# Substitutions in a nanobody directed at a DUF1877 protein

The surface covered by this nanobody consisted of several helical segments and their neighboring loops on a DUF1877 family protein from Actinomycetes. It presented an aromatic loop, a hydrophobic patch and a row of acidic side chains.

Target sequence: MSLGVHFAIDAETADRLLAAADDDEVAALVEEIEEEGIGVGHCDTDKAWDAIHRSLTDGYLGYAKGFYPLNAVILGGVQLHEGEDYIVSLLTPDRVRDVADAMADVDREALKAGYDRIDVEDYGPNFGDEDFAYTWANFTDLVVFFRQAADAGSHVIFTVGQ

Starting nanobody: EVQLVESGGGLVQPGGSLRLSCAASGYTVSSYYNGWYRQAPGKGREFVAAISDSGKTYYADSVKGRFTISRDNSKNTVYLQMNSLRAEDTAVYYCAAADGYVAYYEYWGQGTQVTVSS

Structure prediction before any mutation:
Amino acid sequence: MSLGVHFAIDAETADRLLAAADDDEVAALVEEIEEEGIGVGHCDTDKAWDAIHRSLTDGYLGYAKGFYPLNAVILGGVQLHEGEDYIVSLLTPDRVRDVADAMADVDREALKAGYDRIDVEDYGPNFGDEDFAYTWANFTDLVVFFRQAADAGSHVIFTVGQ
Amino acid sequence: EVQLVESGGGLVQPGGSLRLSCAASGYTVSSYYNGWYRQAPGKGREFVAAISDSGKTYYADSVKGRFTISRDNSKNTVYLQMNSLRAEDTAVYYCAAADGYVAYYEYWGQGTQVTVSS
């Protein structure tokens, strides 16, 4: 049950994350962002981040596959947490703009084509039309989030517990 | 069948220029996402530049301002103009293409060597 959240954050907060000494500091800073609202916004994609990443890349949850900028929507940023139990992926403002621009070109048919090539055995039993409708709805929310973050000149982090 | 053939690599001095070409067959370059990636010895493959089917361009921070991606639809060819070359640009350069807006299917060339050395 892994719930994905994107946060738009300012440069000072991003610098603190990049300067963190270890995973515990990264996690504490993310918790501070979540609880104190020191970012400029957030977008919950719930469980849909998994299928979104797969649909935009090669059908798997890899960090190194797919093409930039769409491979950076979920997992393809700078990885700030090294342990396997938590993911924190950072995008700089220029990359946020690139991602927002690329996402604007992805319509429902394009995302469906990527979704349809997902390996069902690896992804799980929810695969199907209802799961795609859920995936698409969350993707459209994320498109709006990235456009707003890009216009604000924000950094973005993606976070998920595994 | 899709094929991508790179050319234009070679040895060049720092500050020099090269133009890489990627001749495509089996698809129309204006209908696909096309990109350049590079791999230096002992390193992973990294993004360099891309041009979407709509003509939007994207660049890695390390090459922005120095490299320009373009395409010539009449020759079905994608180009990478590389100016102000530096030693860290030394790598095998691969052109890549994706069917559709997302990385639905990936196609890769065989690569061309670029060496920047004084």

All structures and outcomes were computed predictions of the interface, and none was tested by experiment. Numbering is sequential along each chain rather than by an antibody scheme, and residues belong to the binder unless marked as the target's.

In the starting model, target Phe67 was surrounded by Tyr33 of the first binding loop (CDR1), framework residues Tyr37 and Trp108, and several CDR3 residues. Phe47 and Tyr58 lay against target Tyr68, while Ser54 and Lys56 of CDR2 engaged target Asp105. Each variant was built from and compared with the reference, the best design up to that point.

## Tyrosine 59 to phenylalanine and alanine 98 to threonine

This variant scored far below the starting design. Tyr59 in CDR2 had only grazed target Asp98, whereas Ala98 in CDR3 had rested on target Phe67. A branched, polar threonine may have suited that ring poorly, but the variant could not be placed reliably on the target, so the cause remained uncertain.

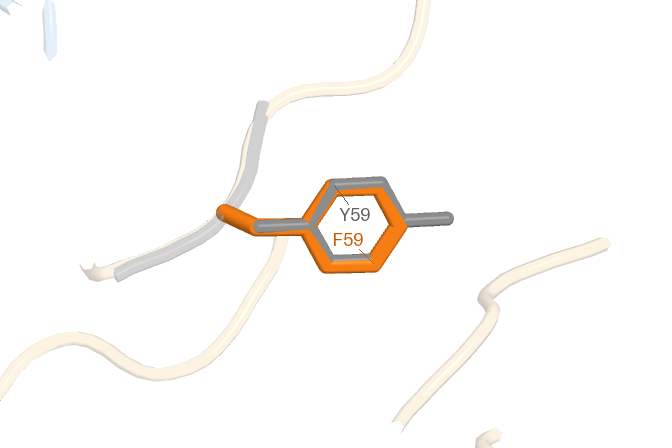
Tyrosine 59 to phenylalanine is overlaid on the earlier pose, with the old side chain gray and the new orange; target residues, blue in other close-ups, are too distant to appear. The close-ups each come from a single predicted structure, whose polar contacts are dashed; the text follows the consensus of the predictions, so the two can differ.

## Tyrosine 101 to valine and tyrosine 104 to tryptophan

With these CDR3 substitutions, the variant ranked far higher and became the reference. Val101 kept the tyrosine's contact with target Asp105 and added target Val106. Tyr104 had lain against target Arg117, and the larger tryptophan also covered target Ala113 and Gly114, small residues that leave room for a flat ring on a helix. The added nonpolar packing probably outweighed a new approach of Asp53 to the like-charged target Asp105, although neither substitution could be credited alone.

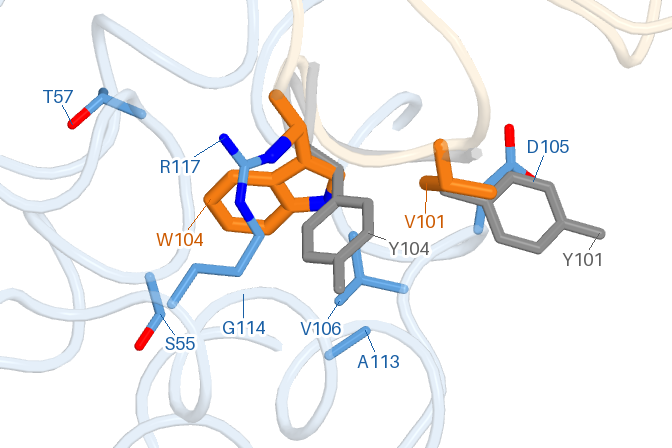
Tyrosine 101 to valine and tyrosine 104 to tryptophan appear with target Asp105, Val106, Ala113, Gly114 and Arg117.

## Tryptophan 104 to phenylalanine and glutamate 106 to glutamine

The predicted effect of this pair was strongly negative. In the reference, Trp104 covered the target helix, while Glu106 touched target Phe67 and hydrogen-bonded to the backbone of target Gly66. The substitutions shrank a ring and removed a charge, but no dependable complex emerged to show which mattered.

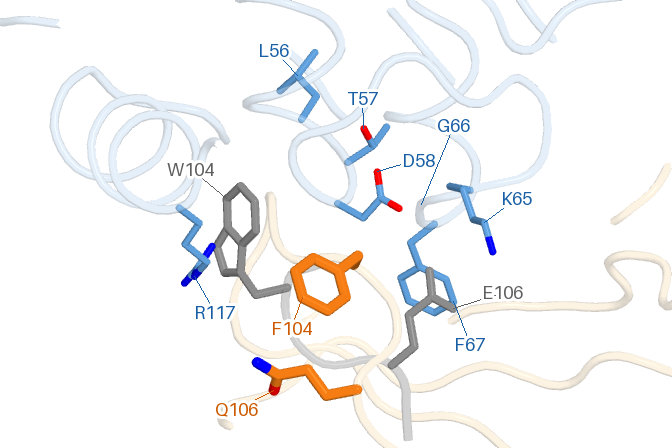
Tryptophan 104 to phenylalanine and glutamate 106 to glutamine are shown near target Gly66, Phe67 and Arg117.

## Lysine 56 to asparagine and alanine 96 to valine

This variant scored about level with the reference, which was retained. Lys56 had formed a salt bridge with target Asp105 and a hydrogen bond to the backbone of target Asp101; the shorter asparagine scarcely reached either. Val96 in CDR3 met target Phe67 as alanine had. Either the lysine's bonds contributed little or the valine offset their loss.

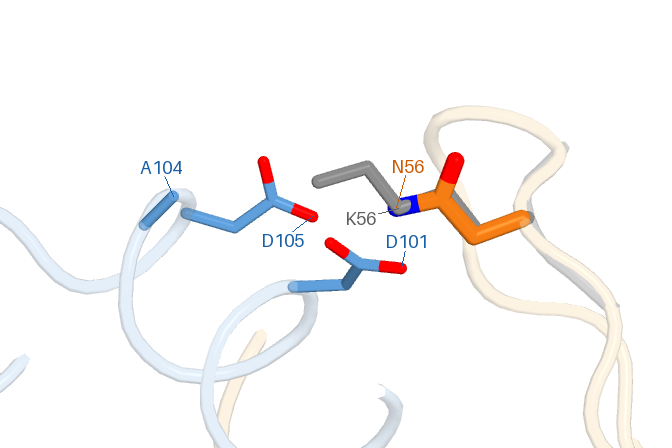
Lysine 56 to asparagine is drawn beside target Asp101, Ala104 and Asp105.

## Serine 52 to arginine, alanine 97 to valine, tryptophan 104 to tyrosine and glutamate 106 to phenylalanine

By the score, this combination was far inferior. Ser52 in CDR2 and Ala97 in CDR3 had been marginal to the interface, near target Asp105 and Phe67 respectively. Tyrosine offered the helix a smaller ring, and phenylalanine could not reproduce a glutamate side chain's hydrogen bonding. The predicted placement was too uncertain to separate these effects.

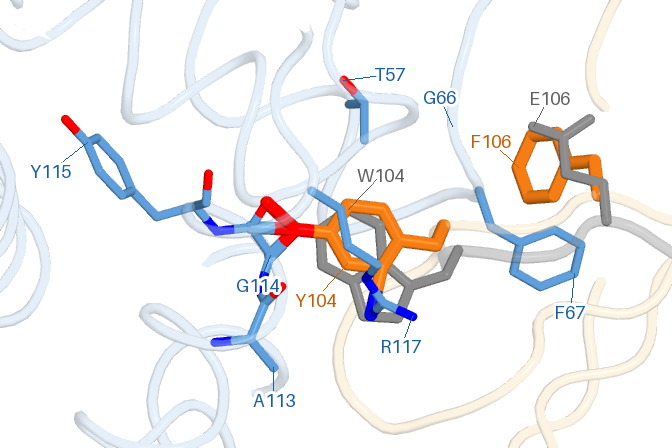
Tryptophan 104 to tyrosine and glutamate 106 to phenylalanine appear with target Gly66, Phe67, Ala113 and Arg117.

## Tyrosine 58 to threonine and tyrosine 105 to arginine

This variant was expected to be a much weaker binder, and its position on the target was unresolved. Tyr58 in CDR2 had spanned target Tyr68, Pro69 and Asp98, and Tyr105 in CDR3 had leaned on target Arg117. Threonine was plausibly too small for the first role, while arginine may have set one positive charge against another.

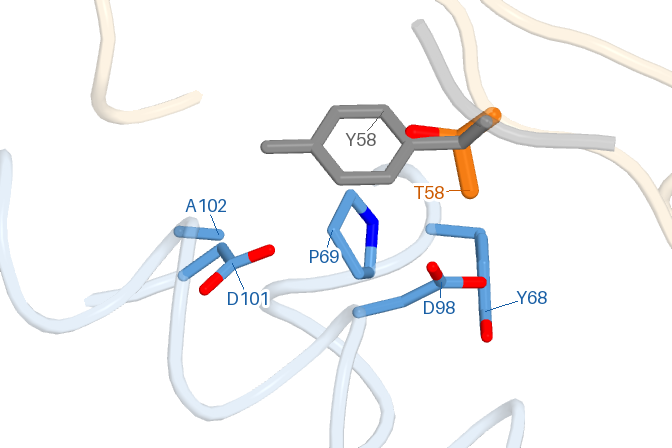
Tyrosine 58 to threonine is shown among target Tyr68, Pro69, Asp98 and Ala102.

## Tyrosine 33 to threonine, tyrosine 59 to tryptophan, alanine 103 to valine and tryptophan 104 to arginine

Together these substitutions ranked far lower and gave no trustworthy complex. Tyr33 and Ala103 had both contacted target Phe67, whereas Tyr59 was peripheral. Losing the ring at position 33 or introducing a positive charge at 104, near target Arg117, could each have contributed.

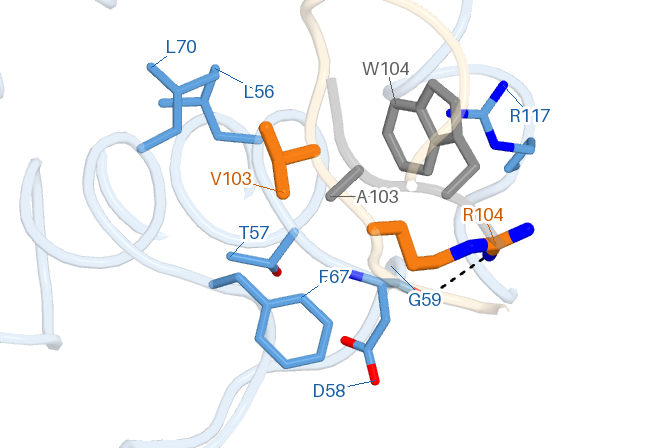
Tryptophan 104 to arginine and alanine 103 to valine are drawn with target Leu56, Phe67 and Arg117.

## Tyrosine 33 to asparagine and glutamate 106 to glycine

The pair scored far below the reference. Both original residues had touched target Phe67, with Tyr33 also hydrogen-bonded to the backbone of target Tyr68 and Glu106 to that of target Gly66. Smaller residues presumably left this loop less well covered, although no reliable model was available to confirm it.

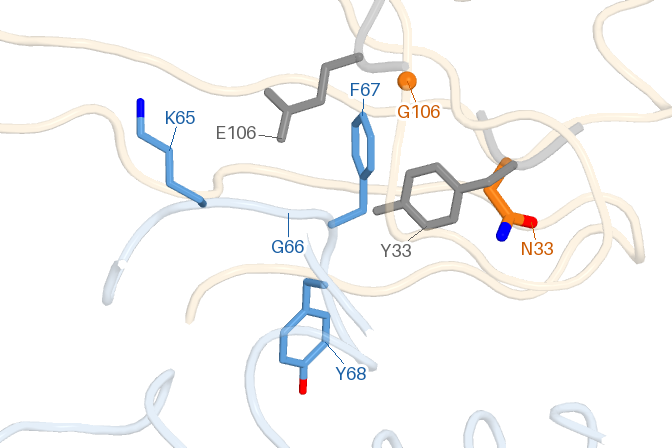
Tyrosine 33 to asparagine and glutamate 106 to glycine appear beside target Gly66, Phe67 and Tyr68.

## Tyrosine 33 to leucine and valine 102 to leucine

The two leucines had a large negative predicted effect. Leu33 still met target Phe67 but lacked the hydroxyl to bond with the backbone of target Tyr68. In CDR3, Leu102 kept target Ala110 but exchanged target Leu56 for Val106. Ser54 lost its hydrogen bond to target Asp105, while Trp104 gained one to the backbone of target Ser55, suggesting that the binder had settled differently.

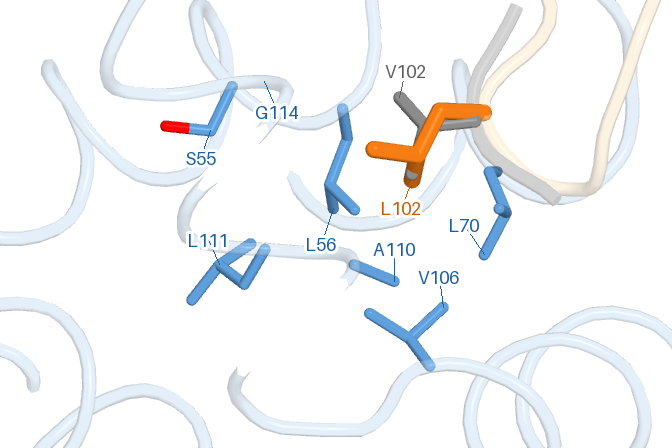
Valine 102 to leucine is shown among target Leu56, Leu70, Val106 and Ala110.

## Serine 52 to arginine, alanine 96 to valine, valine 102 to serine and alanine 103 to valine

This variant ranked lower than the reference. Val102 had nestled against target Leu56 and Ala110, but the small, polar serine made only glancing contacts, a likely cost on a hydrophobic patch. Arg52 remained peripheral, and both new valines touched target Phe67. Ser54 and Lys56 also lost hydrogen bonds to the target, so the decline could not be assigned to one position.

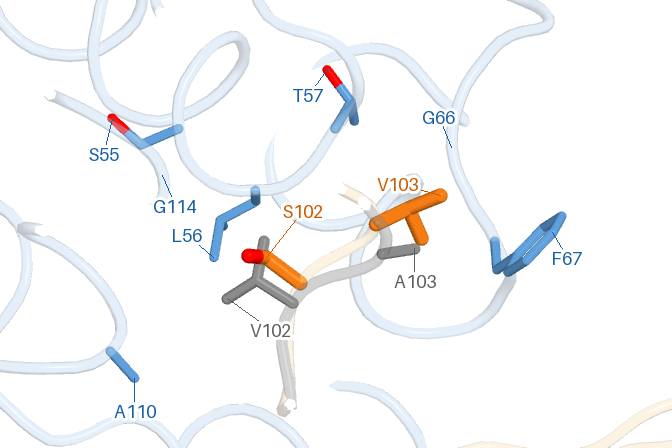
Valine 102 to serine and alanine 103 to valine are drawn with target Leu56, Gly66, Phe67 and Ala110.

## Tyrosine 33 to lysine and tyrosine 105 to tryptophan

Much weaker binding was predicted for this pair, with no well-defined pose. A flexible, charged lysine replaced the ring beside target Phe67, and a bulkier ring replaced the tyrosine at target Arg117. Either could have disturbed the fit.

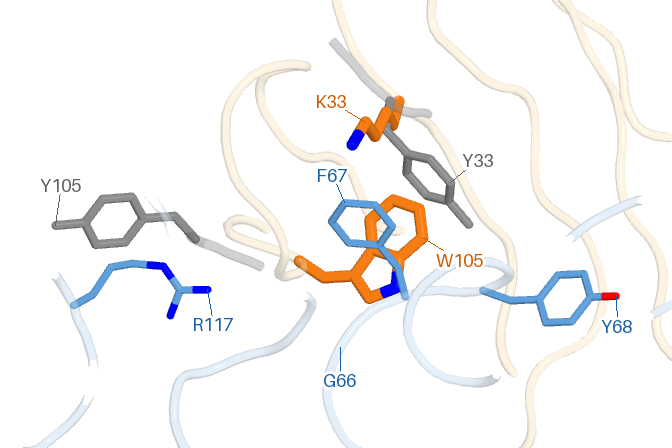
Tyrosine 33 to lysine and tyrosine 105 to tryptophan appear with target Phe67, Tyr68 and Arg117.

## Tyrosine 33 to aspartate and tyrosine 105 to isoleucine

This variant also scored far below the reference and could not be positioned with confidence. Since either charge at position 33 accompanied a large drop, loss of the ring at target Phe67 was a plausible common cause. Both variants, however, also removed Tyr105 from beside target Arg117.

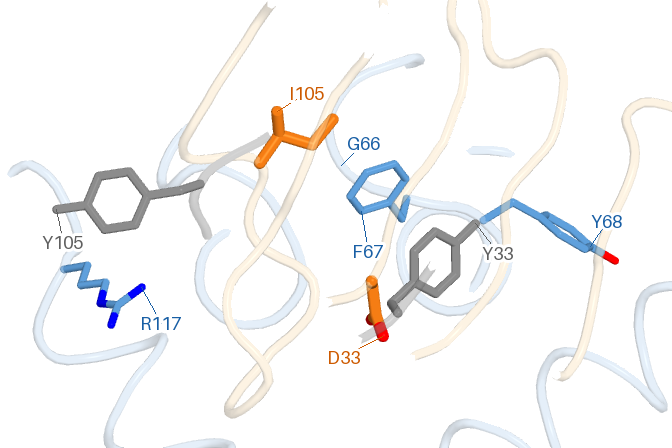
Tyrosine 33 to aspartate and tyrosine 105 to isoleucine are shown near target Phe67, Tyr68 and Arg117.

## Tryptophan 104 to leucine and glutamate 106 to leucine

Leucine at both positions was inferior by the score. Leu104 retained target Ala113 and Arg117, adding a backbone hydrogen bond to the latter, but lost target Gly114. Leu106 stayed on target Phe67 without bonding to target Gly66, and Tyr33 and Ser54 lost their hydrogen bonds too. New contacts from Ala50 to target Phe67 and Val101 to target Leu70 apparently did not compensate.

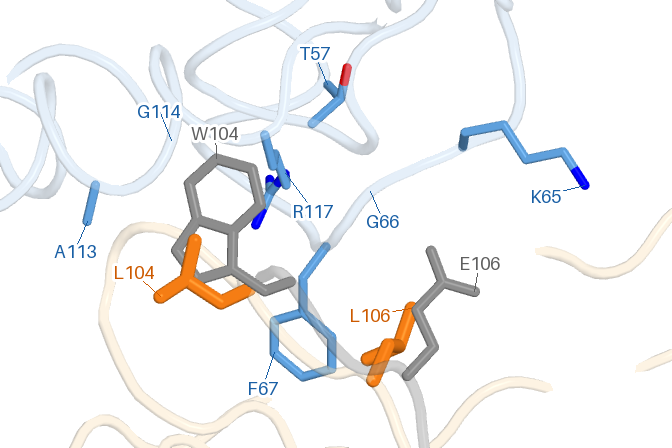
Tryptophan 104 to leucine and glutamate 106 to leucine are drawn with target Gly66, Phe67, Gly114 and Arg117.

## Aspartate 53 to serine, alanine 98 to leucine, alanine 103 to glycine and tryptophan 104 to tyrosine

This variant scored above the reference, and all four substitutions were carried forward. Ser53 made no steady contact, but it removed a negative charge from beside target Asp105. Leu98 offered target Phe67 a larger nonpolar side chain, while Gly103 lost contact with that ring. Tyr104 kept only target Arg117, showing that tryptophan was dispensable in this setting. Relief of repulsion and fuller packing at position 98 were reasonable explanations, though neither was isolated.

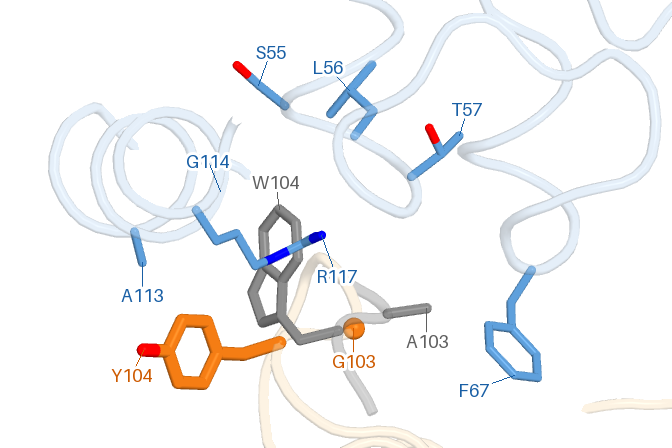
Tryptophan 104 to tyrosine and alanine 103 to glycine appear with target Leu56, Phe67, Ala113 and Arg117.

## Serine 52 to tyrosine, lysine 56 to arginine, valine 102 to leucine and glutamate 106 to leucine

The combination ranked far lower than the new reference. Tyr52 gained contacts with target Pro69 and Ala102, Leu102 added target Leu70 and Ala110, and Leu106 remained on target Phe67. Arg56 formed a salt bridge with target Asp101, giving up lysine's backbone hydrogen bond there and its bridge to target Asp105. Val101 lost target Val106. Crowding by the larger residues was possible, but the contacts did not clearly explain so large a drop.

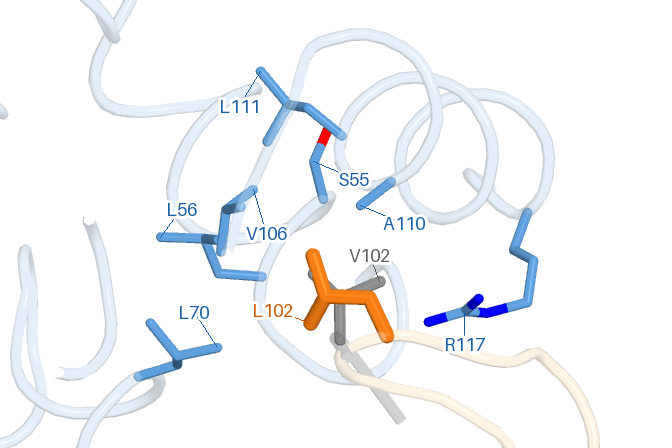
Valine 102 to leucine is shown with target Leu56, Leu70, Val106, Ala110 and Arg117.

## Leucine 98 to proline and valine 101 to proline

The predicted effect of the two prolines was positive, and this variant became the reference. Pro98 stayed against target Phe67, while position 101 moved from target Asp105 and Val106 to Ala110. Gly103 gained a backbone-to-backbone hydrogen bond with target Leu56, Tyr104 reached target Asp58, and Tyr33 reached target Leu70. In exchange, Tyr33 and Tyr37 lost their hydrogen bonds to target Tyr68, and Tyr37 left target Phe67. Because proline restricts the backbone, the pair may have held CDR3 in a better-fitting shape.

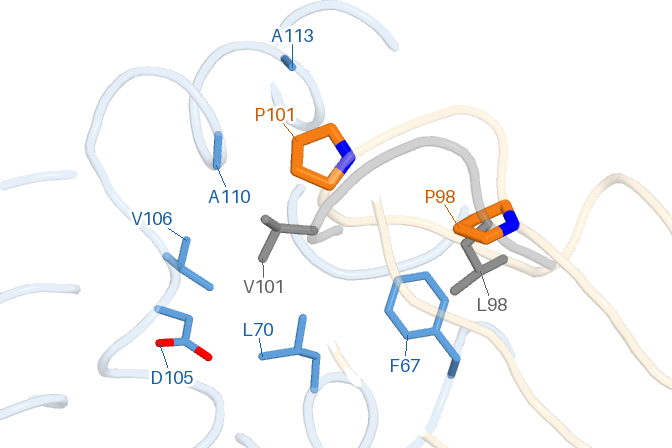
Leucine 98 to proline and valine 101 to proline are drawn with target Phe67, Leu70, Val106 and Ala110.

## The resulting design and the target's preferences

The double-proline variant was the best overall and ranked far higher than the start. It differed from the starting nanobody by Ser53, Pro98, Pro101 and Gly103, position 104 having returned to tyrosine.

Final nanobody: EVQLVESGGGLVQPGGSLRLSCAASGYTVSSYYNGWYRQAPGKGREFVAAISSSGKTYYADSVKGRFTISRDNSKNTVYLQMNSLRAEDTAVYYCAAPDGPVGYYEYWGQGTQVTVSS

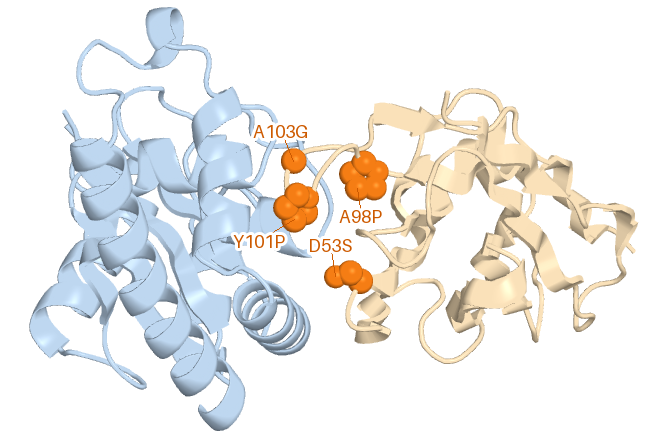
The final complex is shown with the target pale blue, the binder pale orange and side chains that differ from the start as orange spheres.

The predictions favored rings around target Phe67 and Tyr68, supplied by Tyr33, Phe47, Tyr58, Pro98 and Tyr105. On the hydrophobic patch formed by target Leu56, Leu70, Val106 and Ala110, they favored a compact CDR3, with proline at 101, valine at 102 and a glycine at 103 whose backbone bonded to the target's. Position 104 held tyrosine or tryptophan in every reference. Along the acidic row, the preferred design combined a neutral residue at 53, a hydrogen-bonding Ser54, and Lys56 and Lys64 paired with target Asp105 and Asp94, although Lys56 was replaceable in one variant.

The predictions disfavored every variant that replaced Tyr33, Tyr58, Tyr105 or Glu106, or that put serine or leucine at 102. Like charges near target Asp105 or Arg117 also appeared best avoided. Because substitutions always came in groups, these preferences remained inferences about individual positions.